User: The target is a bacterial plasmid stabilization system protein, and the binder is a nanobody.

Target sequence: MVIKYKPKFERELKTIFDFIAKDSLSRAREFRNELIAKIERTAQTPLICRKSINFDDESIRDLIFKSYVIPYAIENGAIYVLGIYKANEWQA

Starting nanobody: QVQLQESGGGLVQAGGSLRLSCAASGRTSSINAIGWFRQAPGKEREFVAAILIAYGFSKYVDSVKGRFTISRDNSKNTVYLEMNSLKPEDTAVYYCGAVVSRPISMHNEKKYDYWGQGTQVTVSS

The predicted pose of the binder on its target:
């Protein structure tokens, strides 16, 4: 399934990446690579994740990765990766 | 707290185009989604299209996919519905609504917190 990354996800990931990179650039790169790989695997079976807790919509799901939540929408044969936030820190 | 004003409706021949506007005022920073719904005489109000404001993500009812486009002007608190290739069955009063409540719904009319007064679209054959 085609994956489309929304700008809000890219900005939020950059913020997380930069935070990790202050401690270790190597760990930040690892985090990003593992996350992208998991998103790509999820795109193969996109309904496997739970319905997103922040949306009243069955086509919007939450991918859990480490302590982060990645909401994504399934629409028109594609996955739209909407954002990434740490659990209990969601903002629309 | 949020006011919505539709404009841009009118009479058009089949195959024609119209652009509807939904101008928001008041506490617009609280708006999570803007949606368009329509109601033909004797029918229930039905979902047409919606946009998640923070994400720029849009959904459409199947019957308008490829013909209608929902978009947003960030500088004007205005959401547009560009309607192309109009058909007589698109004839309805079109309403815009705003979602401020959570969890956020795009398609469920009962989850919309504020509504405009509607604008008539009539498509003649």
């Amino acid at each position: 399934m085609v994956i489309k990354y929304k700008p809000k996800f890219e900005r939020e990931l950059k913020t997380i990446f930069d935070f990790i990179a202050k401690d270790s650039l190597s760990r930040a790169r690892e985090f990003r690579n593992e996350l992208i790989a998991k998103i790509e695997r999820t795109a193969q079976t996109p309904l496997i994740c739970r319905k997103s807790i922040n949306f009243d919509d069955e086509s919007i799901r939450d991918l859990i990765f480490k302590s982060y939540v990645i909401p994504y929408a399934i629409e028109n044969g594609a996955i739209y990766v909407l954002g990434i936030y740490k659990a209990n820190e969601w903002q629309a | 707290q949020v006011q919505l004003q539709e404009s841009g409706g009118g009479l058009v021949q089949a195959g024609g185009s119209l652009r509807l506007s939904c101008a928001a005022s008041g506490r617009t920073s609280s708006i999570n989604a803007i949606g368009w719904f329509r109601q033909a005489p004797g029918k229930e109000r039905e979902f047409v299209a919606a946009i998640l404001i923070a994400y720029g993500f849009s959904k459409y009812v199947d019957s308008v996919k490829g013909r209608f486009t929902i978009s947003r002007d960030n500088s004007k608190n205005t959401v547009y519905l560009e309607m192309n290739s109009l058909k007589p069955e698109d004839t309805a009063v079109y309403y815009c609504g705003a979602v401020v409540s959570r969890p956020i719904s795009m398609h469920n009319e009962k989850k919309y917190d504020y509504w405009g007064q509607g604008t008539q679209v009539t498509v003649s054959s």

Reply: The structures and binding effects that follow are computed predictions, not measurements.

User: Numbering each chain sequentially, binder F57 in CDR2 packs against target A73, E75, Y80 and L82, while K111 in CDR3 grazes target D56. What does F57Y/K111R do?

Reply: This mutant is predicted to bind much more weakly, so the starting nanobody remains the parent sequence. R111 forms a salt bridge with target D56, but binder Y57 and K59 both lose their packing on target E75. The added hydroxyl may fit poorly, though the two edits cannot be separated.

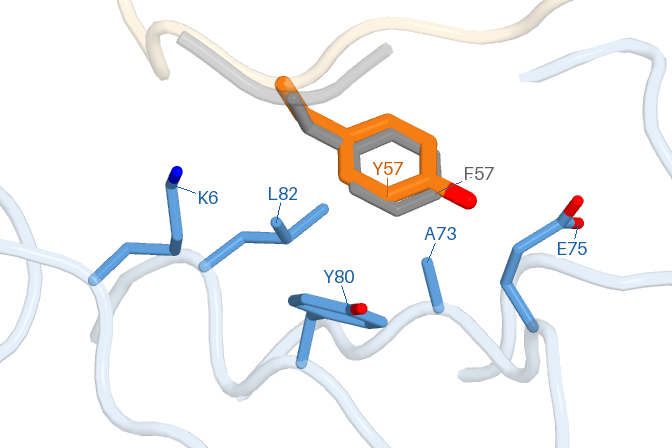
F57Y near target A73, E75, Y80 and L82, with the old side chain gray, the new one orange and target residues blue. Here and below, any dashes link polar atoms that lie close in one sampled model; the text counts only contacts that most of the models share.

User: In CDR2, Y55 packs on target K8, F55 and L82 and hydrogen-bonds to W90, while the G56 backbone bonds to target K6. What about Y55V/G56L?

Reply: Predicted affinity is higher, and this becomes the parent sequence. V55 packs on target K6, K8, L82 and A92, and L56 keeps the K6 bond. Binder A54 and V55 both form backbone hydrogen bonds with target A92; A54 also gains packing on target Q91, and binder R102 a bond to target N54. The smaller valine may let the target's tail settle against the loop, but neither edit is tested alone.

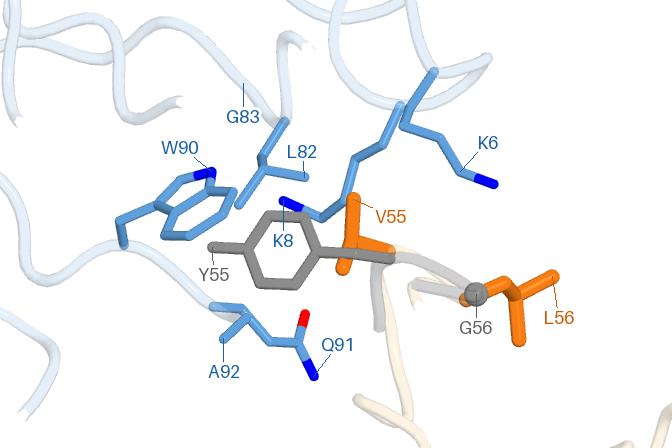
Y55V/G56L beside target K6, K8, L82, W90 and A92.

User: Binder L52, also in CDR2, rests on target F55. How does L52Y fare?

Reply: It scores far below the parent sequence, with no reliable binding pose. Tyrosine may be too bulky or polar for this hydrophobic contact.

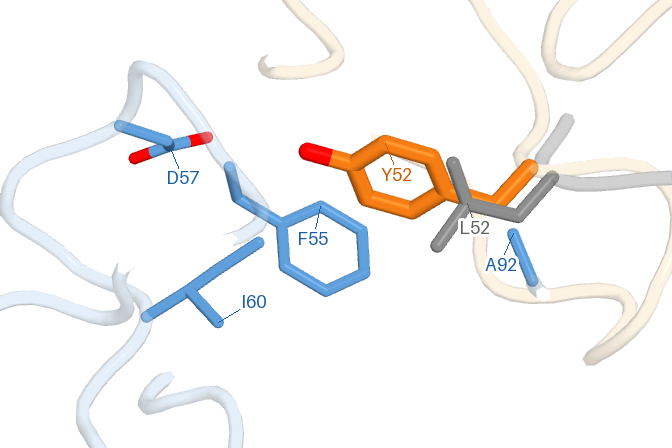
L52Y with target F55, D57, I60 and A92.

User: Binder K59 forms a salt bridge with target D57, hydrogen-bonds to S59 and packs on E75. Binder K111 now pairs with target D56. And K59N/K111D?

Reply: The pair is predicted to destabilize the complex greatly, and the pose is uncertain. Removing two positive charges and adding a negative one probably suits this acidic surface badly.

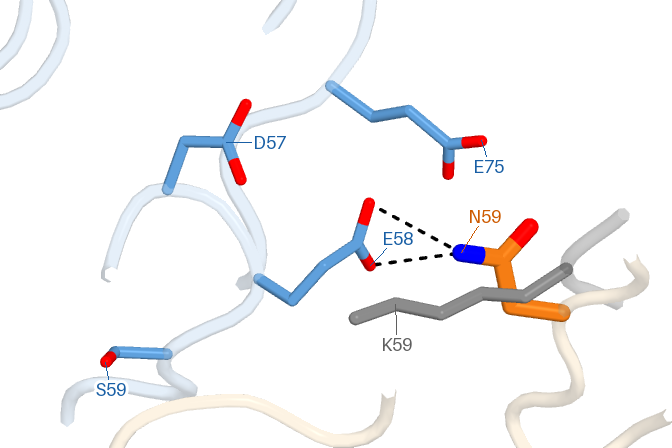
K59N near target D57, E58, S59 and E75.

User: V55K/S105R changes the valine lying against target K6, K8, L82 and A92, plus a CDR3 serine that brushes target D56. What happens?

Reply: Expect a much weaker binder, with no dependable model of the complex. Lysine at binder position 55 could be repelled by the two target lysines, although S105R may also contribute.

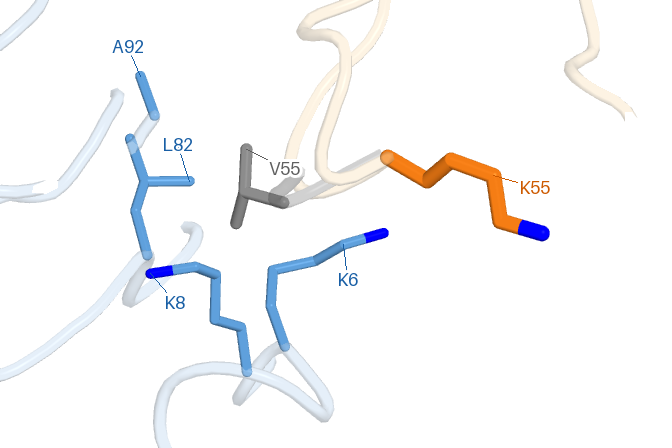
V55K laid onto the parent sequence's pose, near target K6, K8, L82 and A92.

User: L52N/S105G replaces that same serine and the leucine on target F55. How does it compare?

Reply: Predicted affinity is far lower, again without a trustworthy pose. Asparagine is a poor partner for a phenyl ring, and glycine may loosen CDR3; either could matter.

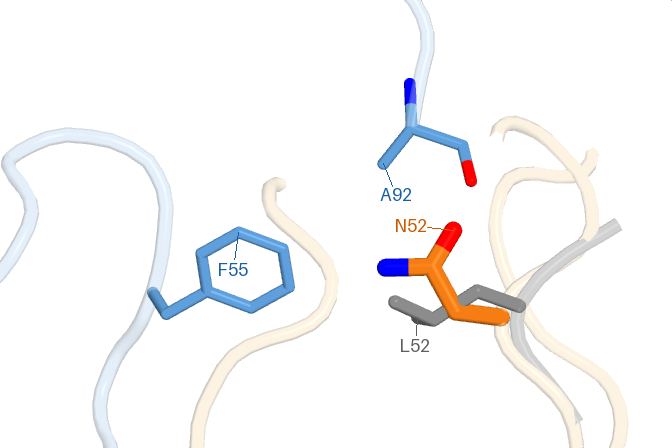
L52N laid onto the parent sequence's pose, near target F55 and A92.

User: P103 in CDR3 packs against target F55 and D56. What does P103R do?

Reply: It is predicted to bind much more weakly. The arginine touches target D56 and bonds to the I53 backbone, but loses F55 and sits near positively charged target K51. Binder A54 and V55 also lose some contacts with the target's tail. Charge repulsion and the loss of proline's rigidity are plausible causes.

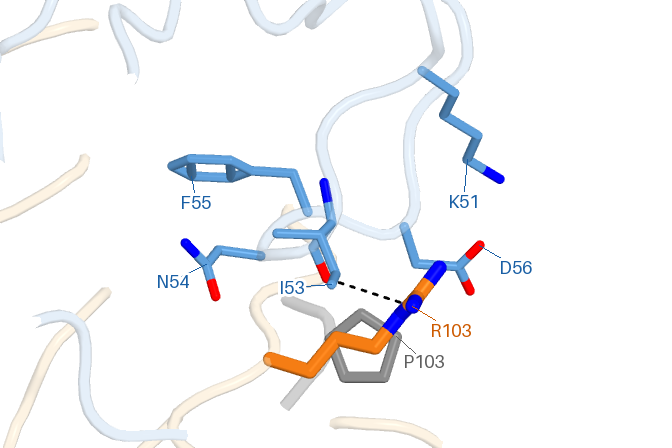
P103R among target K51, I53, N54, F55 and D56.

User: Binder L52 contacts target F55, and the L56 backbone bonds to target K6. What about L52I/L56Q?

Reply: This mutant scores well below the parent sequence. Both contacts survive, and binder P103 gains packing on target N54. However, binder A54 loses its hold on target Q91 and the A92 backbone, and V55 leaves target K6. The edits may shift CDR2 slightly, with neither singled out.

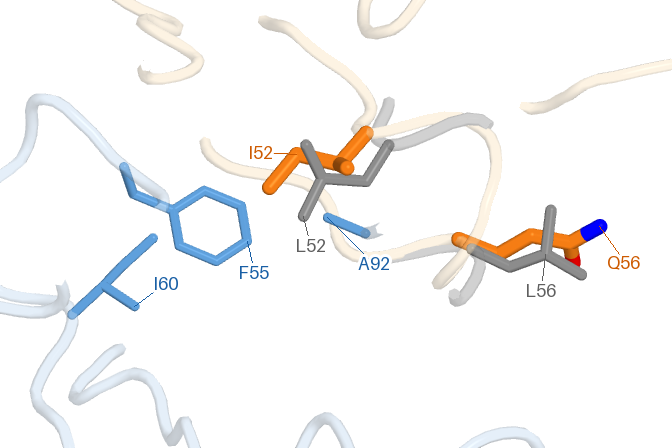
L52I/L56Q with target F55, I60 and A92.

User: Binder I53 in CDR2 only skims target A92. How does I53W fare?

Reply: It is predicted to bind more tightly and becomes the parent sequence. Tryptophan also just skims target A92, and binder A54 loses some packing there, so the contacts do not explain the gain.

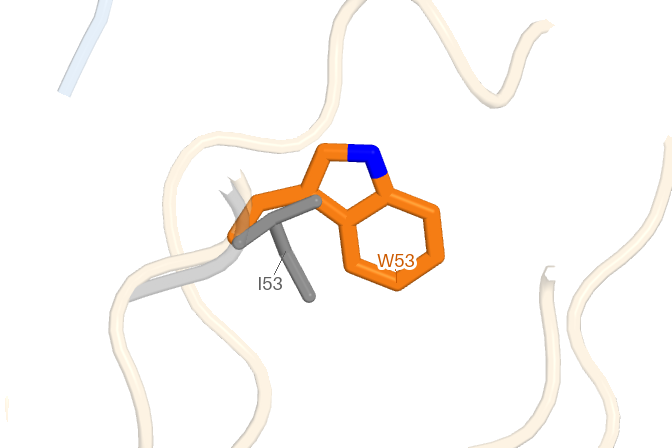
I53W, with no target residue close enough to be drawn.

User: R102 in CDR3 hydrogen-bonds to target N54 and the W90 backbone. What happens with R102H?

Reply: Predicted affinity is lower. Histidine packs on target N54 but makes neither bond, and binder A54 loses target Q91. It is probably too short to bridge the two sites.

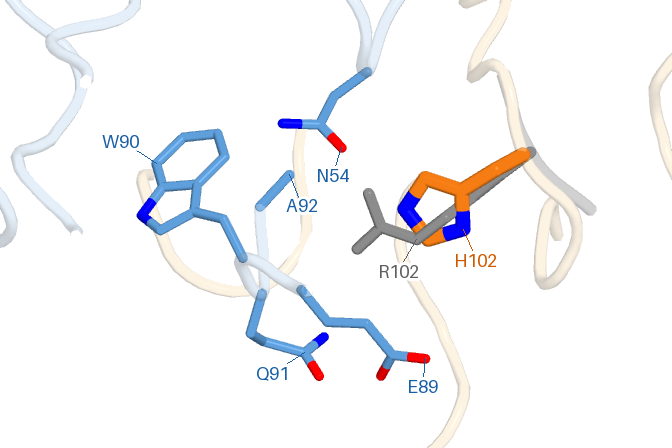
R102H near target N54, E89, W90 and Q91.

User: And R102E, at the same arginine linking target N54 and W90?

Reply: That is expected to be a much weaker binder. Glutamate hardly reaches either residue, while binder A54 loses target Q91 and V55 loses target W90. It cannot donate arginine's hydrogen bonds, and its charge may be unwelcome near target E89.

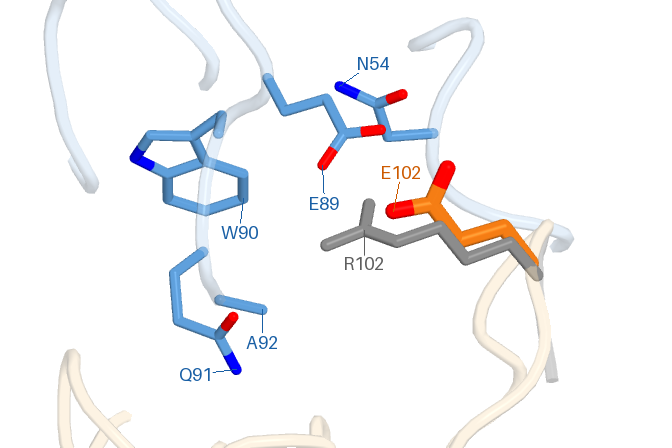
R102E near target N54, E89, W90 and Q91.

User: N32L/R102E combines that edit with one at a CDR1 asparagine lightly touching target A92. What is the result?

Reply: The complex is predicted to be strongly destabilized. L32 makes no lasting target contact. E102 bonds to and packs on target N54, but the W90 link is absent, and binder A54 and V55 lose packing on the tail. R102E alone could account for the drop.

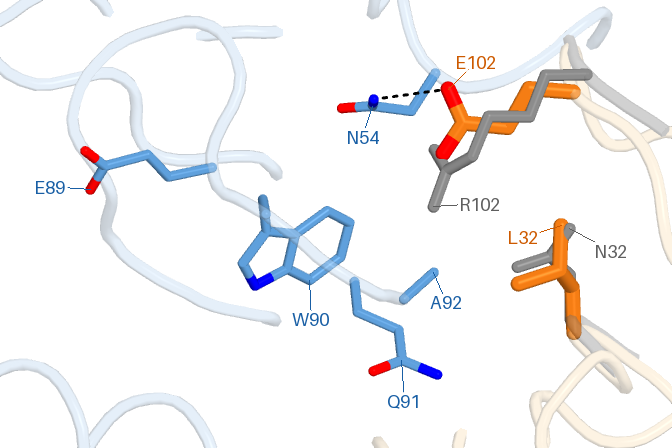
N32L/R102E with target N54, E89, W90 and A92.

User: Binder F57 covers target A73, E75, Y80 and L82. What about F57M?

Reply: It scores below the parent sequence. Methionine keeps only target A73 and L82. Binder L56 loses its bond to target K6, and binder K59 and framework K65 lose target E75. The flat ring probably fills this patch better and steadies its neighbors.

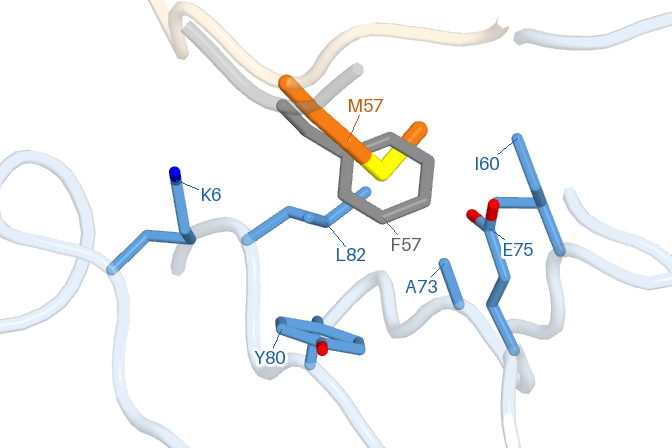
F57M against target A73, E75, Y80 and L82.

User: Binder W53 grazes target A92, and L56 bonds to target K6 through its backbone. How does W53F/L56W do?

Reply: Predicted affinity falls sharply. The new residues make the same contacts, which leaves the decline unexplained and attributable to either edit.

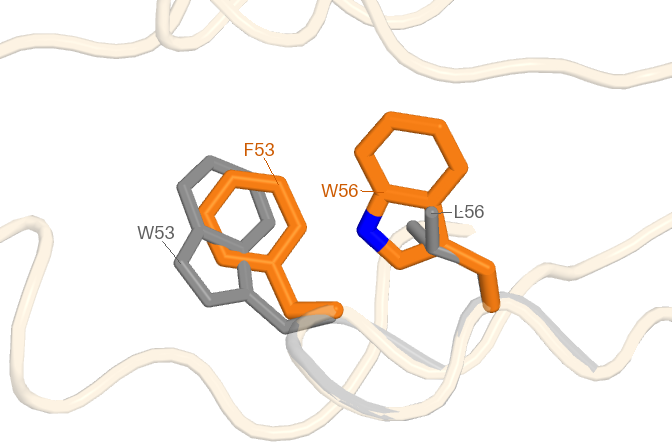
W53F/L56W, with no target residue close enough to be drawn.

User: I104 in CDR3 packs on target F55 and pairs its backbone with those of target N54 and D56. What does I104A do?

Reply: It is predicted to bind far more weakly. Alanine retains those contacts, and binder S29 gains a backbone bond to target Q91 as binder A54 loses that residue. A lone methyl group probably buries too little of target F55.

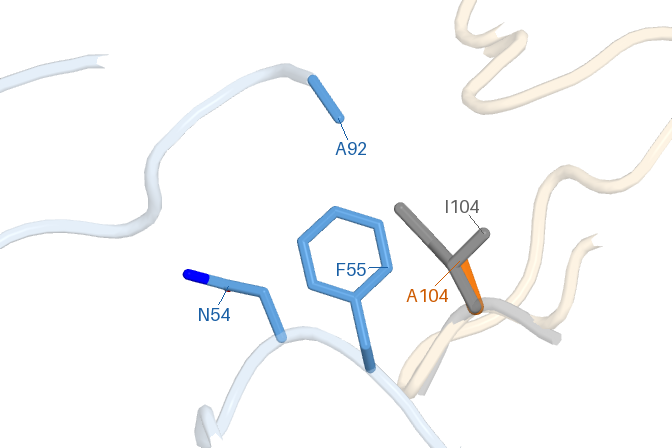
I104A beside target N54, F55 and A92.

User: Binder A54 packs on target K8 and Q91, V55 packs on target K6, K8, L82, W90 and A92, and both bond to the A92 backbone. And A54G/V55F?

Reply: This mutant scores far below the parent sequence, and its pose is unresolved. Glycine may slacken the loop, or phenylalanine may crowd the target's tail.

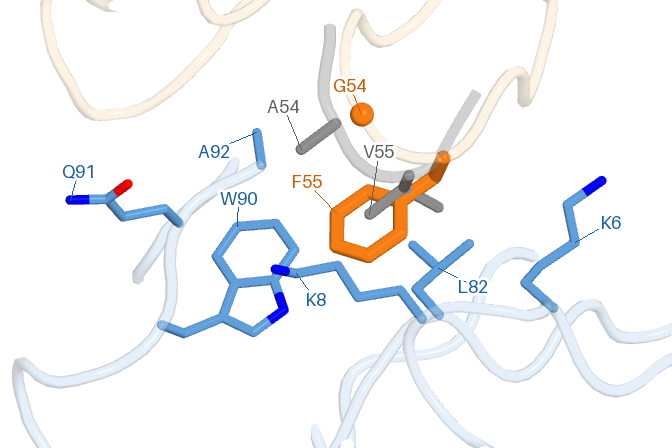
A54G/V55F near target K6, K8, L82, W90, Q91 and A92.

User: Which sequence is best overall, and what does this target want?

Reply: The best carries I53W/Y55V/G56L. Its modelled interface is confident, and its predicted affinity is far above that of the start.

Final nanobody: QVQLQESGGGLVQAGGSLRLSCAASGRTSSINAIGWFRQAPGKEREFVAAILWAVLFSKYVDSVKGRFTISRDNSKNTVYLEMNSLKPEDTAVYYCGAVVSRPISMHNEKKYDYWGQGTQVTVSS

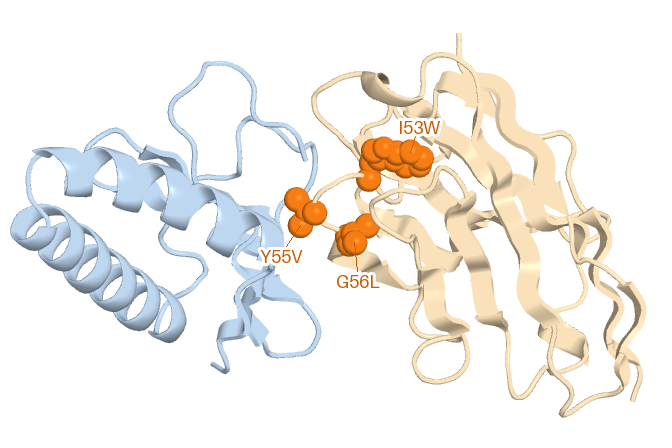
The final complex, with the target pale blue, the binder pale orange and the changed side chains as orange spheres.

The predictions favor small side chains at binder positions 54 and 55, with alanine and valine pairing their backbones with target A92. They favor phenylalanine at binder 57 over target A73, E75, Y80 and L82, and hydrophobic L52, P103 and I104 around target F55. Binder R102 supplies a long hydrogen-bond donor between target N54 and W90, while binder K59, K65 and K111 complement target D57, E75 and D56, respectively. The preferred sequence also has W53 and L56, though their side chains have no clear interface role.

The predictions argue against tyrosine at binder 52, methionine at 57, histidine or glutamate at 102, arginine at 103 and alanine at 104. Less certainly, since these edits come in pairs, they also disfavor large or charged residues at binder 55 and removing the lysines that face the target's acidic loop.